The starting design was an antibody Fv set against a bacterial type II toxin-antitoxin system HicB family antitoxin. Nothing here was measured: all structures and outcomes were computed.

Target: MIEYKGYIGVFEFNPDINLYHGTVINTHDMITFCGASTAELREEMQKSIEVYLEVCEEEGKAPDKPFSGTFEV

Starting heavy (HC) and light (LC) chains, each numbered sequentially: VH: EVQLLESGGGLVQPGGSLRLSCAASGFTISSYDMNWVRQAPGKGLEWVSSISKGGGSTYYADSLKGRFTISRDNSKNTLYLQMNSLRAEDTAVYYCARSDYGIFEIWGQGTLVTVSS VL: QSVLTQPPSASGTPGQRVTISCTGTSSRLRYSNDISWYQQLPGTAPKLLIYGIKYRSSGVPNRFSGSKSGTSASLAISGLRSEDFADYYCGTAGDNPSSGVFGGGTRLEIK

Structure prediction before any mutation:
């Protein structure tokens, strides 16, 4: 798993197309990301979460809470 | 080498039933998400149903209202769609497709279902 | 509620570049960053062109490219050719990673 701003992403590797697929867990909104390397996967997760947070702010909507405490360093 | 071949389409009256089959070759269907996607004449693609890799959880588009049942037979490497209480709006080409995380990698040629009096 | 929105049509002349957009309009689809693109030539089954926003499927020429900005993904086709006349669909997972959703499709005309 990987973490950004308290959000936790889980991912799997698809060897047929050499692509990592990831999803943020414990959110009502579906936040997904993918990348060809783990470094790119982390970058794409950050981008997806930033879009989510920006839209929440623009609409006056509180974002879903990430996992508390354990993965915020 | 990897192929999907649909069969079982045809003409059926409203209220009728039909079972579609999709024979897979070149891969093991239980290792991938397997899907039915339909396309009404002159219209776009509409995802219908899927059965997940591994445990075989099933999912359906809300518009079907429990009329269709997806299943697979791993020993025959074959996917099925049981369609009941058919309506004119179910008239479409039905494609079998292999997917992973919403990427529809492999498609069959489709089989036509016509629901008409 | 949960849709991917595409323009119903696009057009270009041979040699031009065209783009086709795909926008998530529901809270469940706006943040899908693994958009795929499919080409459907007349009378044929759909074919995967682009997956994971920008990766070309095997055999797809590099004049096809994908990108995403905000909640909108784009398919770009440069050096348009008459054989590019087709319907183009975006797609992604639906409410579950094992489900799917497609855009309404874009008919590309080559003039």

LC CDR1 ran alongside the target strand carrying T32, with LC Y31 against helix residues V51, Y52 and V55. LC Y51 and Y55 flanked target L19, while HC CDR3 covered target E12, N14 and H21.

The first round, LC Y51→D, made the modelled interaction much stronger. This framework tyrosine had touched target I17 and L19 and hydrogen-bonded to the I17 backbone. Aspartate kept L19 and bonded to target H21 instead. Giving that histidine a polar partner may explain the gain, although contacts also shifted elsewhere. The variant became the parent.

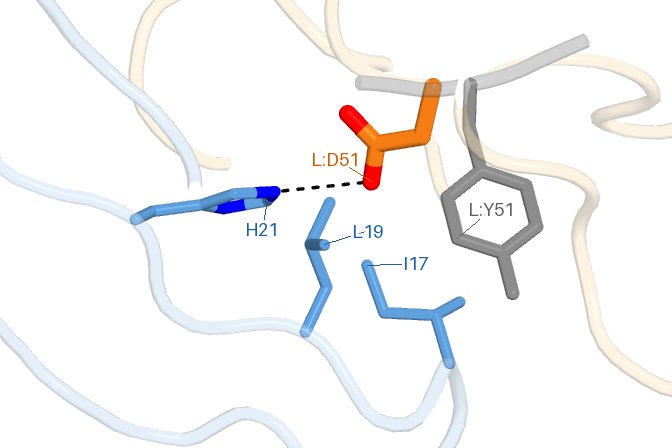
LC Y51→D near target I17, L19 and H21, with the old side chain gray, the new one orange and target residues blue. In every panel, a dashed line is a polar contact in that particular model; only those that persist from model to model count as bonds in the text.

With LC S27→N + D34→N + D51→E, computed binding went down. LC E51 still bonded to target H21, LC N27 still bonded to target E59, and LC N34 settled against target T32. LC Y31 lost a backbone hydrogen bond to target S48, but no single swap could be blamed.

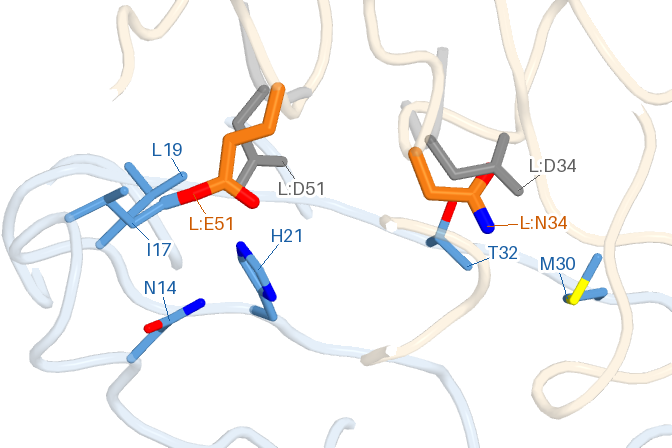
LC D51→E and D34→N among target N14, I17, L19, H21, M30 and T32.

HC R98→H left predicted binding about level. The arginine, at the base of CDR3, had formed a salt bridge with target D16, which histidine only grazed. That bridge seemed to count for little, and the parent stayed.

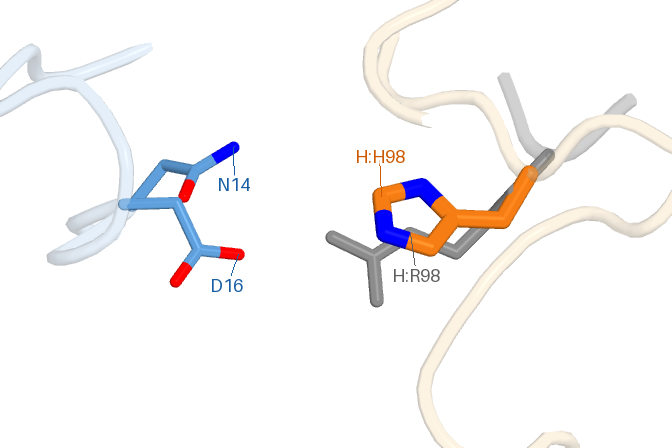
HC R98→H beside target N14 and D16.

LC R28→W + N33→R + D51→N was predicted to weaken binding sharply. LC W28 retained the contact with target M30. LC R33 traded hydrogen bonds to target T32 and S48 for a salt bridge with E44, but also approached the like-charged K47. LC N51 lost the bond to target H21. Either disruption could have outweighed the new bridge.

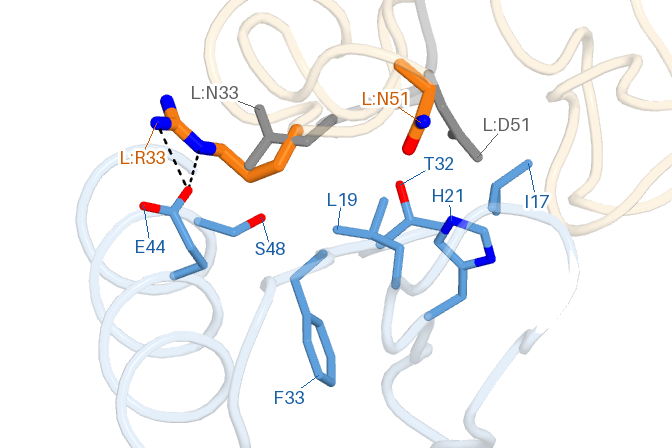
LC N33→R and D51→N with target I17, L19, H21, T32, F33, E44 and S48.

Next came HC Y101→K + LC S32→D + LC G94→I, and the modelled interaction got weaker. HC K101 lay against target H21 rather than T23, LC D32 lacked the serine's bond to the target M30 backbone, and LC I94 found no lasting partner. The backbone pairing of LC N33 with target T32 also went, suggesting a poorer fit along the strand.

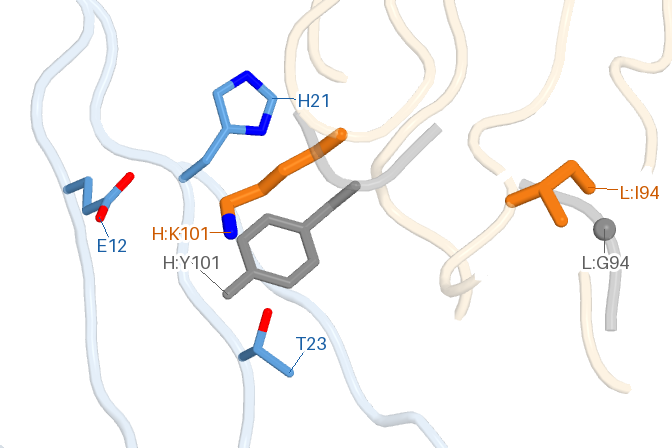
HC Y101→K and LC G94→I, shown with target E12, H21 and T23.

Computed binding went up with LC D34→H + D51→Y + N96→S. LC D34 had hardly reached the target, whereas histidine hydrogen-bonded to target H21 and T32 and rested against T32, F33 and C34. The restored LC Y51 regained the target I17 backbone, and LC position 96 stayed marginal. Plausibly LC H34 took over as a partner for target H21, letting the tyrosine return, though the swaps were not separated. All three entered the parent.

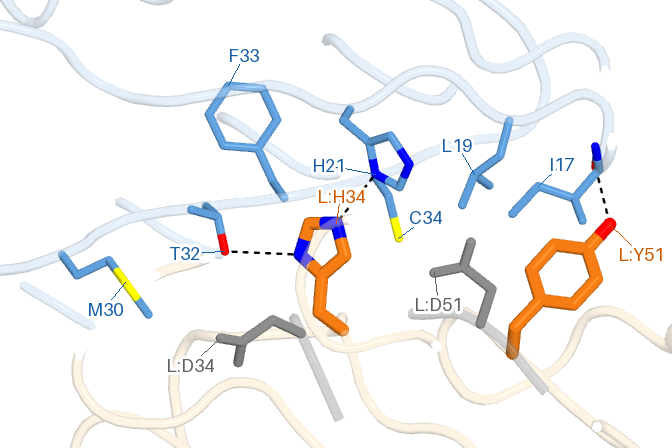
LC D34→H and D51→Y amid target I17, L19, H21, M30, T32, F33 and C34.

HC Y101→S + LC N33→T sent computed binding far down. The tyrosine had spanned target E12, H21 and T32, with hydrogen bonds to E12 and T23, but serine reached only H21. LC T33 kept the bond to the target C34 backbone and dropped the one to E44. This round could not divide the cost between them.

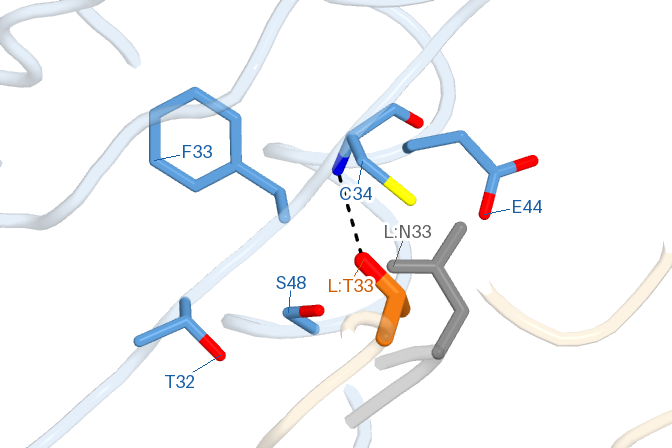
LC N33→T next to target T32, F33, C34, E44 and S48.

The modelled interaction became much weaker with HC E105→D + LC Y51→F + LC G94→F. The shorter HC D105 lost its hydrogen bond to target N14 while remaining near the negative D16. LC F51 still touched target I17 and L19 but had no hydroxyl for the I17 backbone, and LC F94 only brushed target M30. The lost polar links were a likely cause.

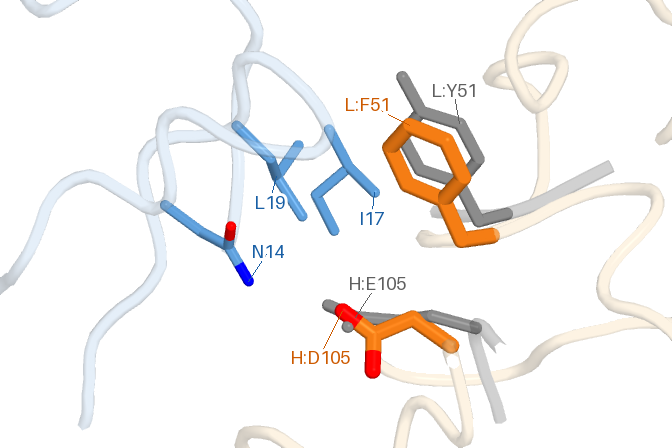
LC Y51→F and HC E105→D by target N14, I17 and L19.

LC L29→F + N33→T made no clear difference to computed binding, and neither swap was kept. LC position 29 had no steady contact in either form. LC T33 again held the target C34 backbone without E44, so the E44 bond looked dispensable.

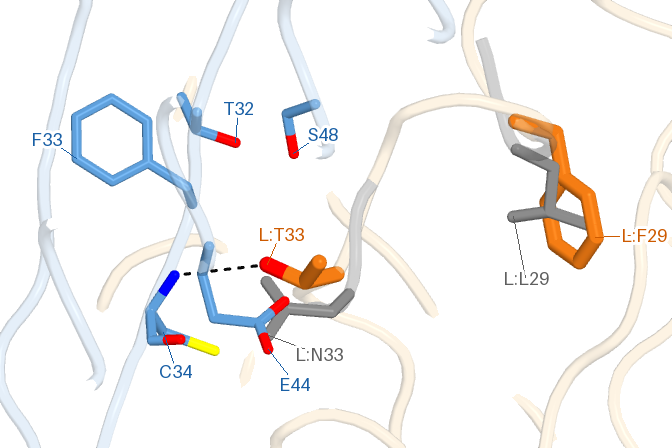
LC N33→T and L29→F, with target T32, F33, C34, E44 and S48.

For HC G55→D + LC N33→T, the prediction was far weaker binding. The threonine behaved much as before, and HC position 55, in CDR2, stayed off the target. HC Y101, however, lost target T23 and T32. Since the threonine had just been tolerated, replacing the flexible glycine may have disturbed the heavy-chain loops, but its own contacts offered no explanation.

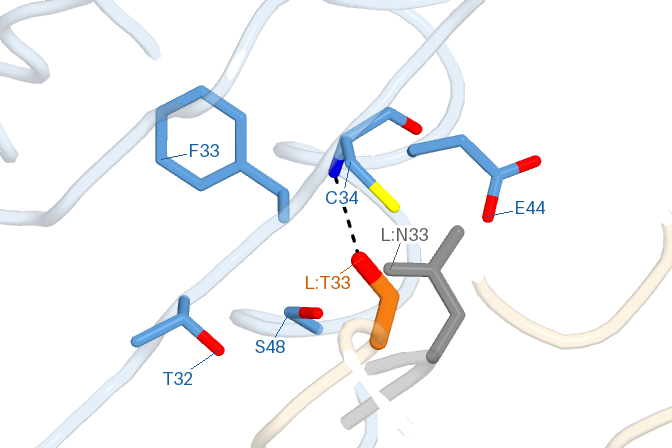
LC N33→T facing target T32, F33, C34, E44 and S48.

HC Y101→S alone was predicted to weaken binding greatly. Serine bonded to target H21 but gave up E12, T23 and T32, and LC H34 lost its own bond to H21. This swap was thus enough to account for the earlier drop with LC N33→T. A large ring with a hydroxyl apparently bridged these strands as serine could not.

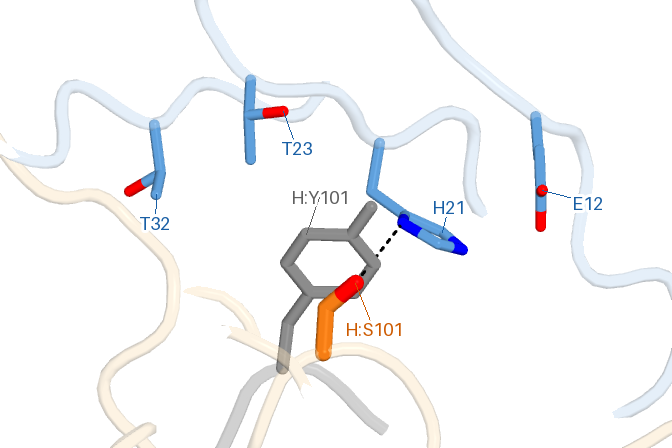
HC Y101→S with target E12, H21, T23 and T32.

The modelled interaction got stronger with LC Y31→W + S32→T. Tryptophan kept the tyrosine's contacts with target I31, S48, V51 and Y52, extended to V55, and hydrogen-bonded to the M30 backbone. LC T32 bonded to the backbone of target T32, which serine had only skimmed. The larger ring probably suited this mostly hydrophobic patch between strand and helix, though credit belonged to the pair. Both were carried forward.

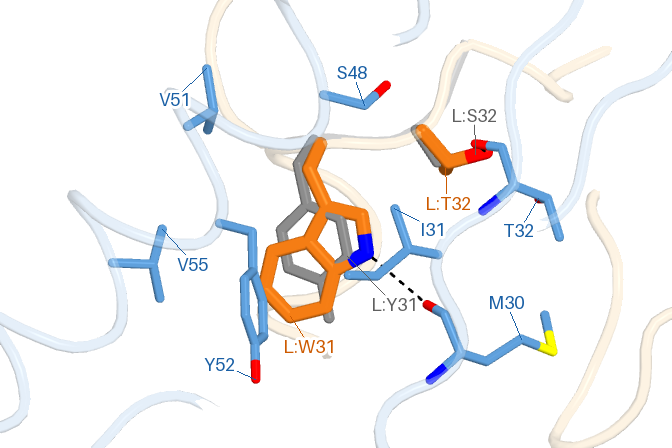
LC Y31→W and S32→T among target M30, I31, T32, S48, V51, Y52 and V55.

Computed binding fell with LC Y51→L. Leucine preserved the contacts with target I17 and L19 but not the backbone hydrogen bond. As phenylalanine had hinted, a purely hydrophobic side chain seemed insufficient here. The parent stood.

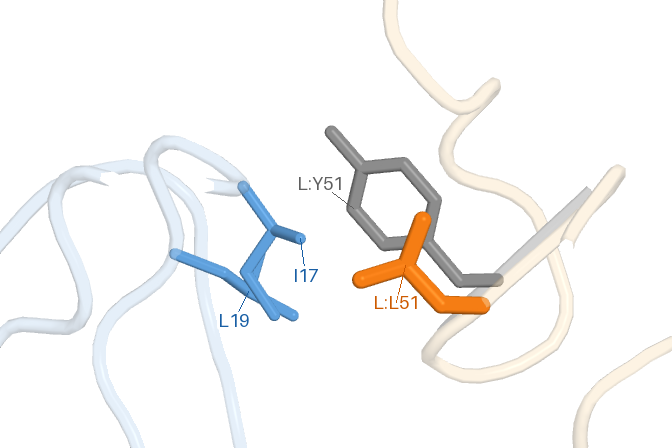
LC Y51→L alongside target I17 and L19.

HC D100→V + LC T32→I + LC H34→Q left the modelled interaction far weaker. HC V100 removed a like-charge approach to target E12, but also the hydrogen bonds to N14 and H21. LC I32 lost its hold on the target backbone, and LC Q34 kept target T32 without H21, F33 or C34. Together the swaps stripped away much of the polar network, which probably explained the drop.

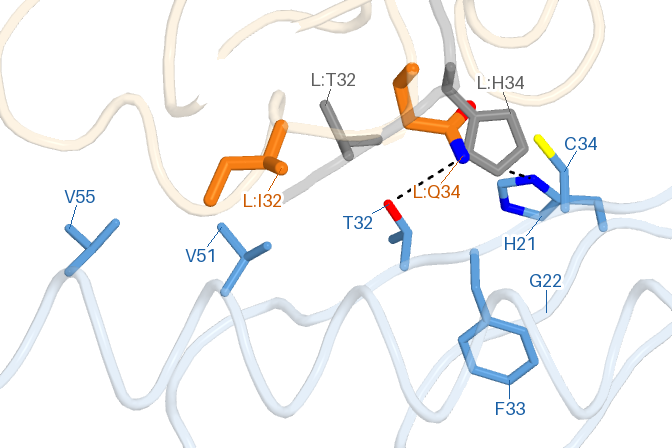
LC H34→Q and T32→I, drawn with target H21, G22, T32, F33, C34, V51 and V55.

Under LC R28→Y + P97→W, computed binding went down steeply. LC Y28 left target M30. LC W97, in CDR3, kept M30 and added target T23 and T32, but HC D100 lost target H21 and HC Y101 lost target T32. The bulky ring may have crowded out more useful contacts.

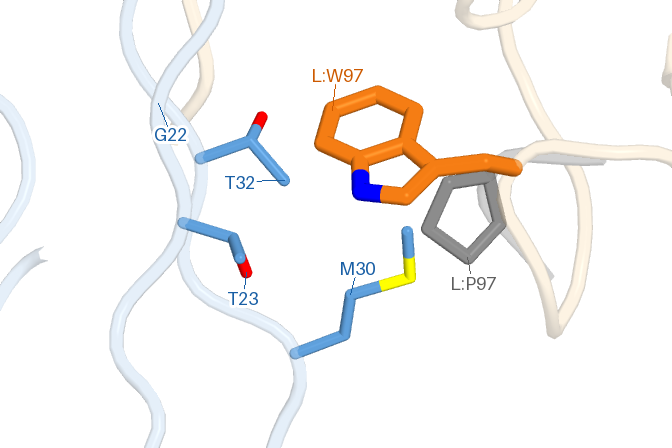
LC P97→W near target G22, T23, M30 and T32.

The best design was the parent from round twelve, predicted to bind far more strongly than the start, with a confidently modelled interface. It carried LC Y31→W + S32→T + D34→H + N96→S, with LC Y51 restored.

Final sequence: VH: EVQLLESGGGLVQPGGSLRLSCAASGFTISSYDMNWVRQAPGKGLEWVSSISKGGGSTYYADSLKGRFTISRDNSKNTLYLQMNSLRAEDTAVYYCARSDYGIFEIWGQGTLVTVSS VL: QSVLTQPPSASGTPGQRVTISCTGTSSRLRWTNHISWYQQLPGTAPKLLIYGIKYRSSGVPNRFSGSKSGTSASLAISGLRSEDFADYYCGTAGDSPSSGVFGGGTRLEIK

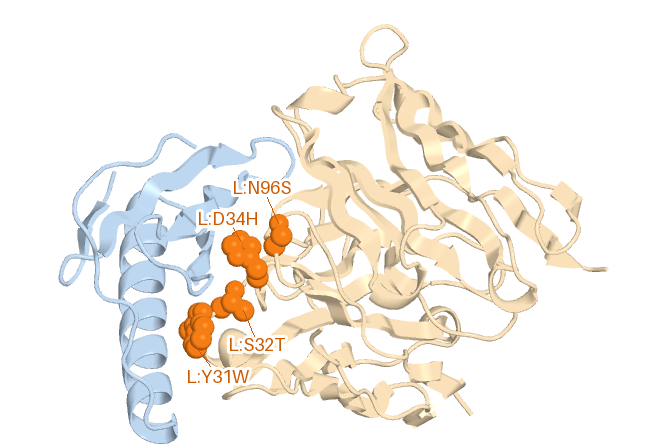
The whole final complex, with the target pale blue, the binder pale orange and side chains that differ from the start as orange spheres.

For this target, the predictions favored a large aromatic at LC 31 against target I31, V51, Y52 and V55, with small polar residues at LC 32 and 33 bonding to the strand backbone. They favored tyrosine at HC 101 and polar partners for target H21 and N14, supplied by LC H34, HC D100 and HC E105. At LC 51 they preferred a hydrogen-bonding side chain: aspartate alongside LC D34, while tyrosine served alongside LC H34. They disfavored shrinking HC Y101 or making LC 51 purely hydrophobic. With less certainty, since these swaps came in combinations, they also argued against arginine at LC 33, bulk at LC 97, aspartate at HC 55 and trading hydrogen-bonding side chains for nonpolar ones.